# Side-chain swaps in a nanobody against a carboxypeptidase regulatory-like domain

The target was a carboxypeptidase regulatory-like domain-containing protein from Pseudomonadota.

Target sequence: MSHACRLLPRGFFAALALAASAHASAVGPDAAAPEVRFQHEIAYVSGGVGSDERDAMRAMARRFNVRLNVVSASTGEALSDVDVSVADDRGKLRLRVRTEGPLLYMRLPRGHYQITVAYRGAMQTVNVSAGAQPVDAVVRLRTEPGPDEWLLCQRGCPRAGARPTAR

Starting nanobody, numbered sequentially: EVQLLESGGGEVQPGGSLRLSCAASGFIFSIRLMHWYRQAPGKQREWVSTIVSDGFTWYASSVKGRFTISRDNAKNTLYLQMSSLRAEDTAVYYCAKISDSDDIDYQTYYWGQGTLVTVKP

A model of the two together, with the target as the first chain:
């Protein structure tokens, strides 16, 4: 009876060691996480390139009341490097950013806003009301394929207006 | 004229605590976002924390859970309570406010003179 408490750990350690040591793939979560930034009185964050950034953005989402996701209308693909402008209902520009991923989260003062999204010659405006309840908006932008989209579609891309390759 | 004056820096052992203060004048403090930045020797100035006029706070991931930003609008004073200090927190700490430019494309900061925090190895 005297030493039973000191002998208990042997069985538990063996099971944990086998489960942990076989495939302890370290997670590398400290890569460039999206950072909150500020323009005047408005906090914002952009990102969502890849699953790690999307998880980081999701963890922050409840701290923002206007949450934008920009995608191609034709393909559904996520768009980044999008120019976003936010004007209040008096037409005053309150925020102007170029996105760093398909997601842009903003903490806007209560009010009504026009959000203009521009990318490679396409432009779209949406109206949002900012308040205590978050607004999630998916902007489906009609774009012509850009140079980057053509490069990403090296095979199977549409051939409309393309010159045939010699040889 | 905007004036920001930091104080409360000093030397501290790892795991120690310091409280920084920033006295503000020349603007309506109570309606403005206020920021802390820091600059370690040989590095670029980096954002630390921000407090909104209503008390809502933001923190850099490197300080979250260890630093607490607060404000006293009656005293026009911004605070940074630092705890569990580490060697990598050694830096000059700056209080900051964004200028009230009408041109949103041209955004500059007003900075204080800074206060040095040294965490001895």
């Amino acid at each position: 009876m005297s030493h039973a408490c000191r002998l208990l750990p042997r069985g538990f350690f063996a099971a944990l060691a086998l489960a942990a040591s076989a495939h302890a793939s370290a997670v590398g979560p400290d890569a460039a996480a999206p950072e909150v930034r500020f323009q005047h009185e408005i906090a914002y964050v952009s990102g969502g390139v890849g699953s790690d950034e999307r998880d980081a953005m999701r963890a922050m989402a409840r701290r923002f009341n206007v949450r934008l996701n920009v995608v191609s209308a034709s393909t559904g693909e996520a768009l980044s490097d999008v120019d976003v402008s936010v004007a209040d209902d008096r037409g005053k520009l309150r925020l102007r950013v170029r996105t760093e991923g398909p997601l842009l989260y903003m903490r806007l003062p209560r009010g009504h806003y026009q959000i203009t999204v521009a990318y490679r010659g396409a432009m779209q405006t949406v109206n949002v009301s900012a308040g205590a309840q978050p607004v999630d908006a998916v902007v489906r932008l009609r774009t012509e394929p850009g140079p980057d989209e053509w490069l990403l579609c090296q095979r199977g891309c549409p051939r409309a207006g393309a010159r045939p390759t010699a040889r | 004229e905007v004036q920001l004056l930091e104080s409360g820096g000093g030397e501290v052992q790892p795991g120690g605590s310091l409280r920084l203060s920033c006295a503000a004048s020349g603007f309506i403090f109570s309606i403005r976002l206020m920021h802390w930045y820091r600059q370690a020797p040989g590095k670029q100035r980096e954002w630390v924390s921000t407090i909104v006029s209503d008390g809502f706070t933001w923190y850099a991931s490197s300080v979250k859970g260890r630093f607490t930003i607060s404000r006293d609008n009656a005293k026009n004073t911004l605070y940074l309570q630092m705890s569990s200090l580490r060697a990598e927190d050694t830096a000059v700490y700056y209080c900051a406010k964004i200028s009230d430019s009408d041109d949103i494309d041209y955004q500059t900061y007003y900075w204080g003179q800074g206060t040095l925090v040294t965490v001895k190895p």

All structures and outcomes were computed rather than measured, with each effect drawn from a comparison of predicted interfaces.

## 1. Phe56Ile

Phe56Ile, in CDR2, was predicted to strengthen binding over the starting design and became the current lead. The phenylalanine had rested against target Arg63 and Arg107, while isoleucine kept only Arg107 in a shifted pose. The smaller side chain may have let the loop settle more comfortably.

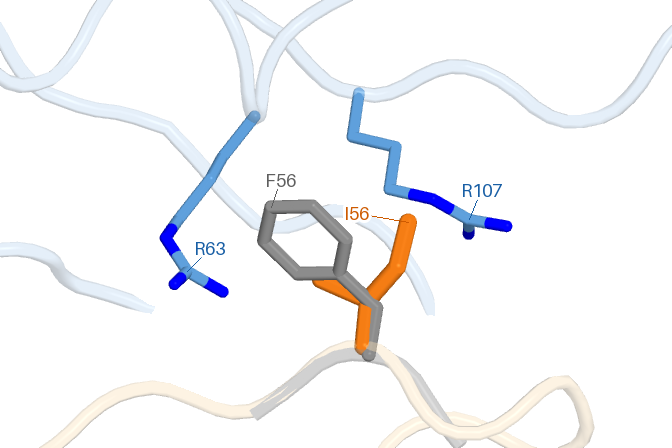
Phe56Ile, with the old binder laid onto the new pose, the old side chain gray, the new one orange and target Arg63 and Arg107 blue. Only one of the repeated predictions is pictured each time, with dashes for its possible hydrogen bonds; some don't hold up in repeat predictions, and the text doesn't count them.

## 2. Thr50Ser/Trp58Asp

With Thr50Ser/Trp58Asp in CDR2, the modelled interface deteriorated sharply. Thr50 had touched target Phe38, and Trp58 had covered target Val36, Phe38, Ala43, Arg63, Phe64 and Arg107. No reliable pose remained. Putting a small acid on that partly hydrophobic patch was the likelier cause, although the swaps were not separated.

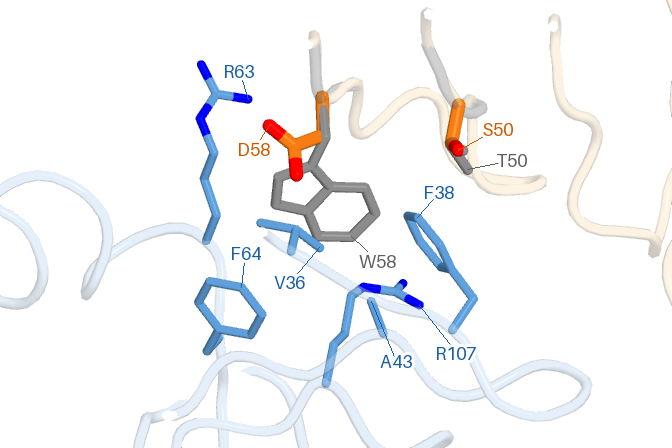
Thr50Ser/Trp58Asp laid onto the earlier pose, near target Val36, Phe38, Arg63 and Phe64.

## 3. Asp54Thr

Asp54Thr, also in CDR2, was predicted to weaken binding greatly. The aspartate had formed a salt bridge with target Arg107, and with neutral threonine the nanobody could not be placed confidently. That suggested the charge mattered.

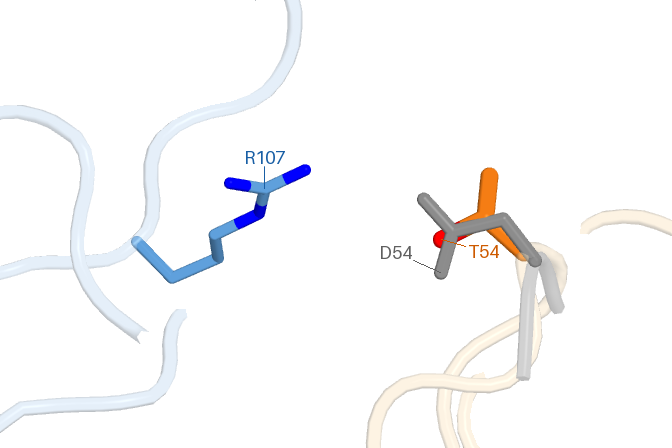
Asp54Thr beside target Arg107.

## 4. Arg32Tyr/Asp105Asn

Arg32Tyr/Asp105Asn gave a much poorer modelled interface. Arg32 in CDR1 had paired with target Glu41, and Asp105 in CDR3 with target Arg96. Both swaps removed a salt-bridging charge, so either could have caused the uncertain pose that followed.

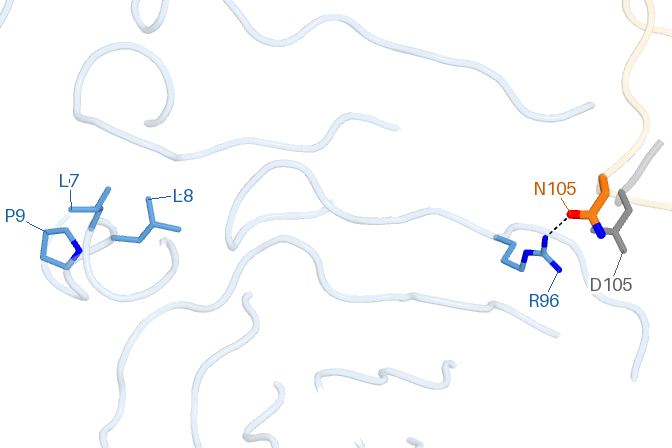
Asp105Asn with target Leu7, Leu8, Pro9 and Arg96.

## 5. Gln107Phe/Tyr109Ile

Predicted binding weakened with Gln107Phe/Tyr109Ile in CDR3. The binder's Gln107 had hydrogen-bonded to the backbone of target Phe38 and His40 while lying against Gln39. Phenylalanine, whose ring cannot make those bonds, only grazed His40. Isoleucine lost Tyr109's faint contact with target Phe38, probably the lesser loss.

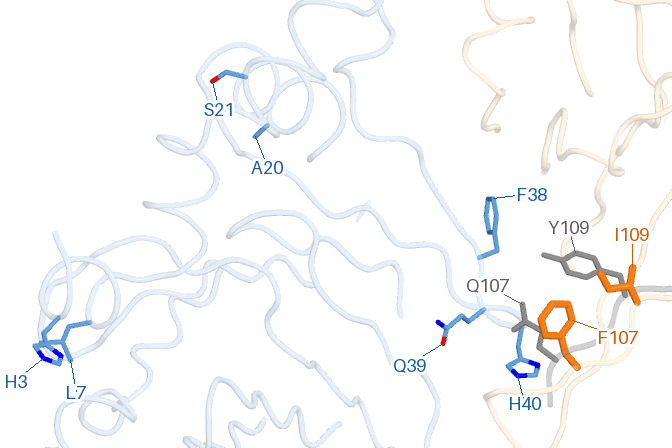
Gln107Phe/Tyr109Ile among target residues including Phe38, Gln39 and His40.

## 6. Ile56Trp/Gln107Arg

The modelled interface deteriorated severely with Ile56Trp/Gln107Arg. Ile56 had leaned on target Arg107, and the binder's Gln107 had bonded to the target backbone, but this design found no convincing pose. Tryptophan may have crowded CDR2, or arginine may have failed to match the amide's hydrogen bonding.

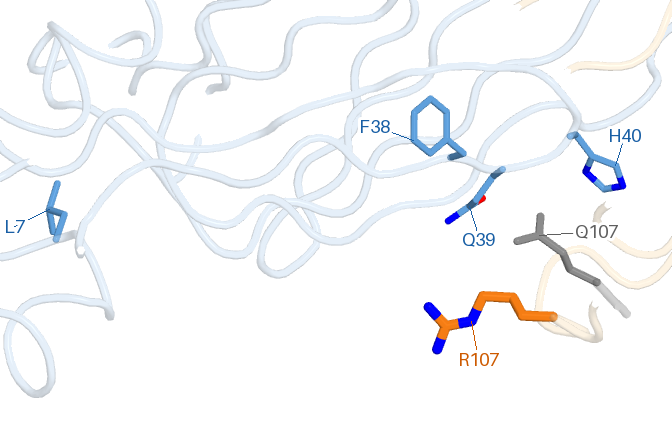
Gln107Arg near target Phe38, Gln39 and His40.

## 7. Ile56Asp/Tyr106Val

Ile56Asp/Tyr106Val was predicted to weaken binding. Position 56 traded packing against target Arg107 for a salt bridge with Arg63, and valine lost Tyr106's light touch on target His40. As the pose moved, binder Ile104 reached His40 but Trp58 left Arg107. The new ion pair apparently did not repay the losses.

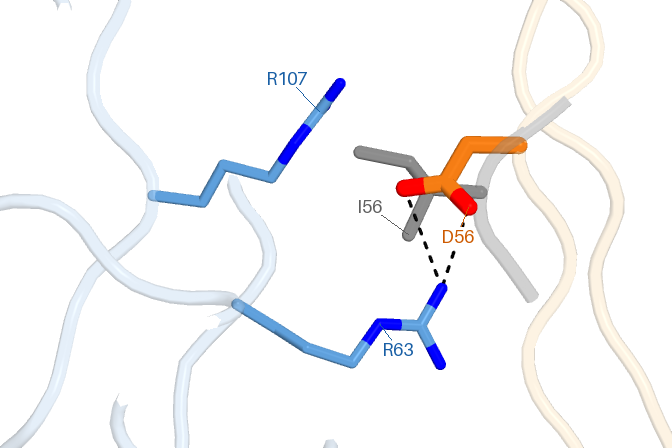
Ile56Asp with target Arg63 and Arg107.

## 8. Asp54Phe

Asp54Phe caused a large drop in predicted binding. The salt bridge to target Arg107 was no longer possible, and no dependable pose emerged. Aromatic rings can stack on arginine, but phenylalanine served no better than threonine had, again pointing to the carboxylate.

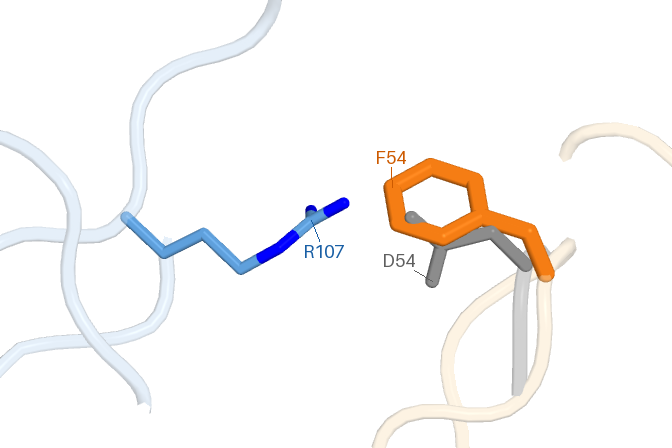
Asp54Phe laid onto the earlier pose, beside target Arg107.

## 9. Ser30Arg

Ser30Arg, in CDR1, left predicted binding essentially unchanged and was not kept. The pose shifted, but neither side chain held a lasting contact with the target, which probably explained the tolerance.

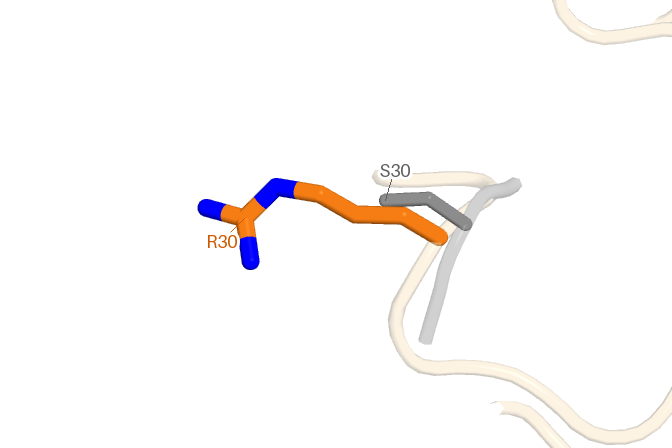
Ser30Arg, with no target residue close enough to draw.

## 10. Arg32Trp/Ile104Gln

Arg32Trp/Ile104Gln made the modelled interface far worse. Arg32 had bridged to target Glu41, and Ile104 in CDR3 had nestled against target Leu93, Arg94 and Leu95. The new design had no trustworthy placement. Either the lost charge or a polar amide facing those leucines could have been responsible.

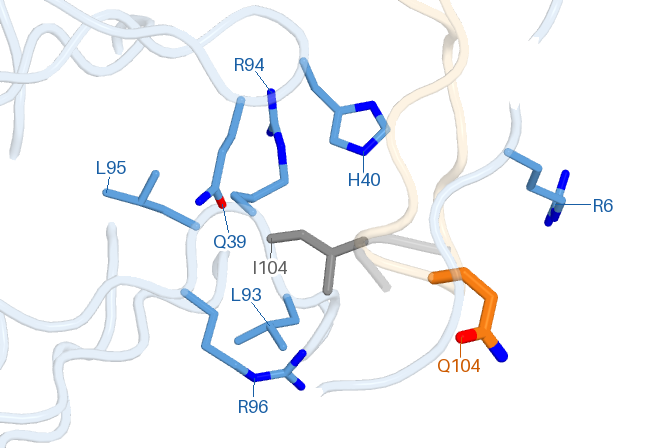
Ile104Gln laid onto the earlier pose, near target Leu93, Arg94 and Leu95.

## 11. Leu33Val

Leu33Val, in CDR1, was predicted to weaken binding drastically. Leucine had contacted target Phe38 and Glu41, with a backbone hydrogen bond to the latter, whereas valine left the pose unresolved. Though also hydrophobic, valine is shorter and branches nearer the backbone, so it may have lacked the reach.

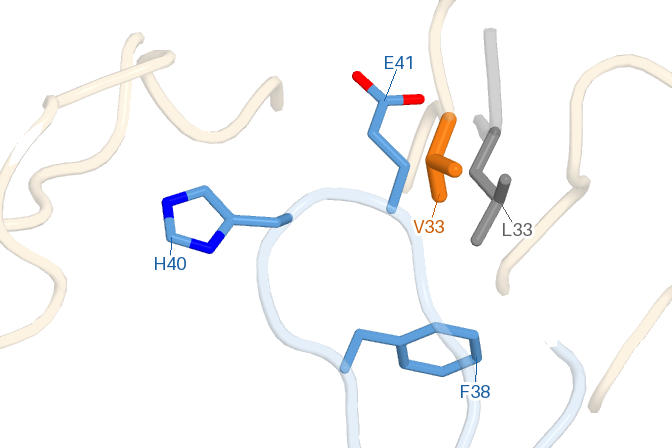
Leu33Val with target Phe38, His40 and Glu41.

## 12. Ile31Asp/Ser99Glu

With Ile31Asp/Ser99Glu, the modelled interface improved greatly, and both swaps entered the current lead. Before and after, position 31 in CDR1 only brushed target Glu41, and position 99 in CDR3 only brushed target His40. The pose shifted, but these contacts did not explain the gain, and neither swap could be credited alone.

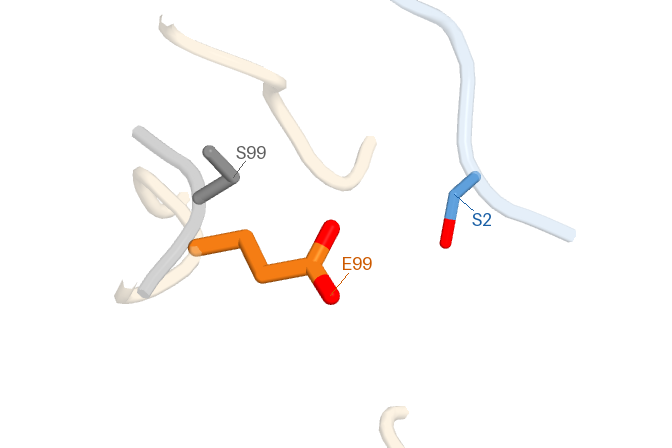
Ser99Glu beside target Ser2.

## 13. Ile56Gln/Trp58Ile

Predicted binding fell steeply with Ile56Gln/Trp58Ile. Both original residues had touched target Arg107, with Trp58 also spanning the patch around Val36 and Phe64. Afterwards the pose was uncertain. Isoleucine was perhaps too small to replace the indole, though the glutamine may have contributed.

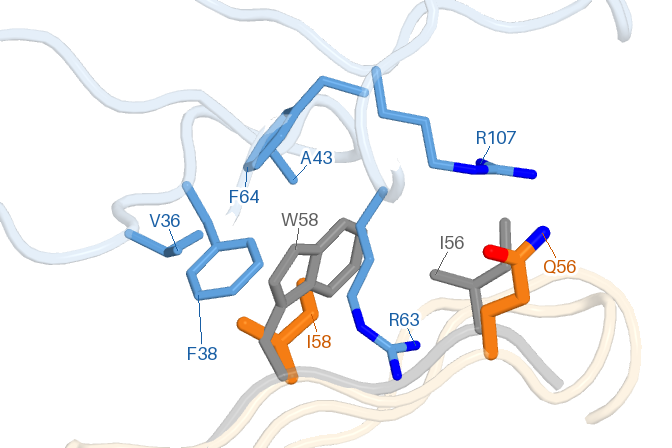
Ile56Gln/Trp58Ile laid onto the earlier pose, near target Val36, Phe38, Arg63, Phe64 and Arg107.

## 14. Val52Asp

Val52Asp, in CDR2, was predicted to strengthen binding greatly and joined the current lead. Valine had simply rested against target Arg107, whereas aspartate formed a salt bridge with it. Binder Thr57 also gained a hydrogen bond to target Arg63. A guanidinium group can engage more than one carboxylate, so Asp52 plausibly reinforced the neighbouring Asp54.

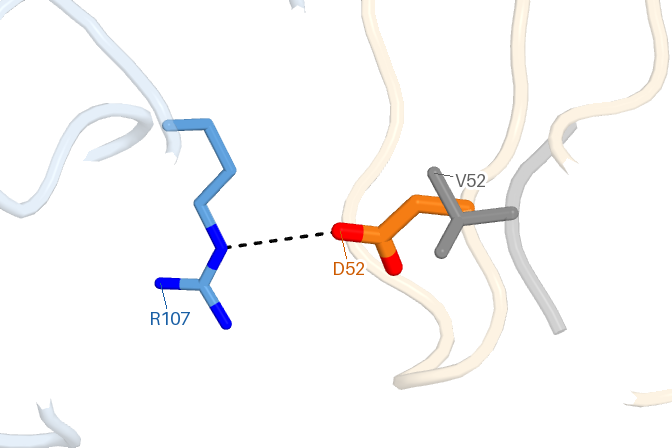
Val52Asp beside target Arg107.

## 15. Trp58Gln/Ile104Gln

Trp58Gln/Ile104Gln brought a major deterioration of the modelled interface. Trp58 had covered the patch around target Phe64, and Ile104 had lain along target Leu93 to Arg96. With glutamines, no credible pose appeared. Lost hydrophobic packing was a reasonable explanation, but each site's share remained unknown.

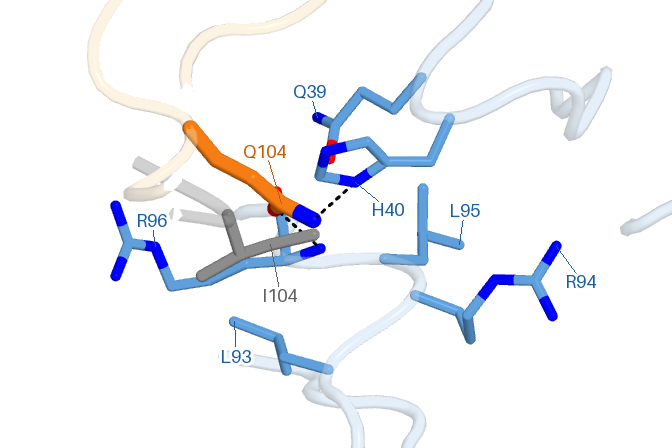
Ile104Gln with target Gln39, His40 and Leu93 to Arg96.

## 16. Asp105Glu/Tyr106Thr

Asp105Glu/Tyr106Thr, in CDR3, made little difference to predicted binding, so the current lead stayed. Glutamate preserved the salt bridge with target Arg96, suggesting that either acid could serve. Position 106 went from a glancing contact with target His40 to a backbone hydrogen bond, without a net benefit for the pair.

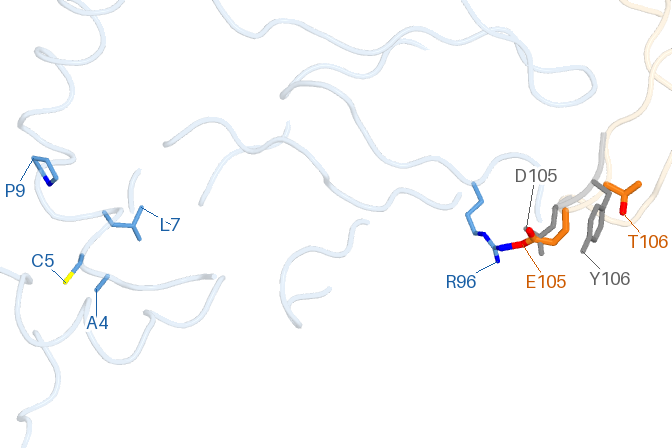
Asp105Glu/Tyr106Thr near target Leu7, Pro9 and Arg96.

## 17. Asp52Leu/Tyr106Ile

Asp52Leu/Tyr106Ile was predicted to weaken binding. Leucine reduced the salt bridge with target Arg107 to plain packing, while Ile106 made a backbone hydrogen bond to target His40. In the shifted pose, binder Arg32 and Ile98 gained contacts with target Glu41, but Thr57 lost its hydrogen bond to target Arg63, and Asp102 its salt bridge to target Lys92. Given the Val52Asp result, removing that acid was the likelier cause.

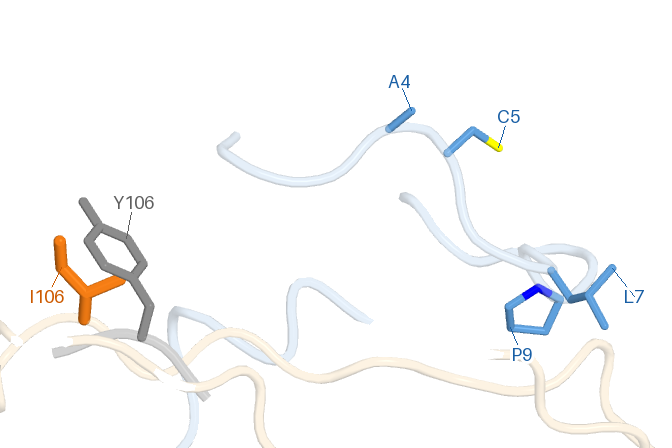
Tyr106Ile with target Ala4, Cys5, Leu7 and Pro9.

## The best design and what the target favored

The best design was number 14, which carried Ile31Asp/Val52Asp/Phe56Ile/Ser99Glu. Its interface was confidently modelled, and it was predicted to bind far better than the start.

Final sequence: EVQLLESGGGEVQPGGSLRLSCAASGFIFSDRLMHWYRQAPGKQREWVSTIDSDGITWYASSVKGRFTISRDNAKNTLYLQMSSLRAEDTAVYYCAKIEDSDDIDYQTYYWGQGTLVTVKP

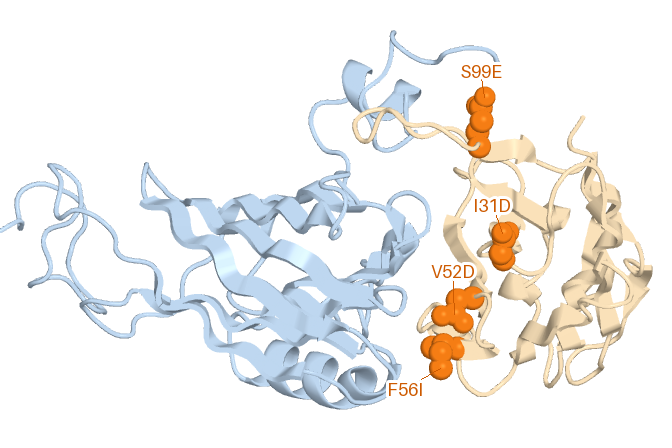
The final complex, with the target pale blue, the binder pale orange and side chains differing from the start as orange spheres.

The predictions favored acids facing the target's basic residues: Asp52 and Asp54 at Arg107, Asp102 at Lys92, and either acid at 105 for Arg96. Asp31 and Glu99 were favored as a pair, for unclear reasons. Added acid was not always rewarded, however, and the best designs kept isoleucine at 56.

They also favored hydrophobic side chains of sufficient reach: Leu33 on target Phe38, alongside binder His35, Trp47 and Thr50; Trp58 across the patch around target Val36 and Phe64; and Ile104 along target Leu93 to Arg96. Glutamine at binder position 107 supplied hydrogen bonds to the target backbone.

The clearest things to avoid were removing the charge at 52 or 54 and shortening Leu33. Replacing binder Arg32, Trp58, Ile104 or Gln107 was also disfavored, although that evidence came only from paired swaps.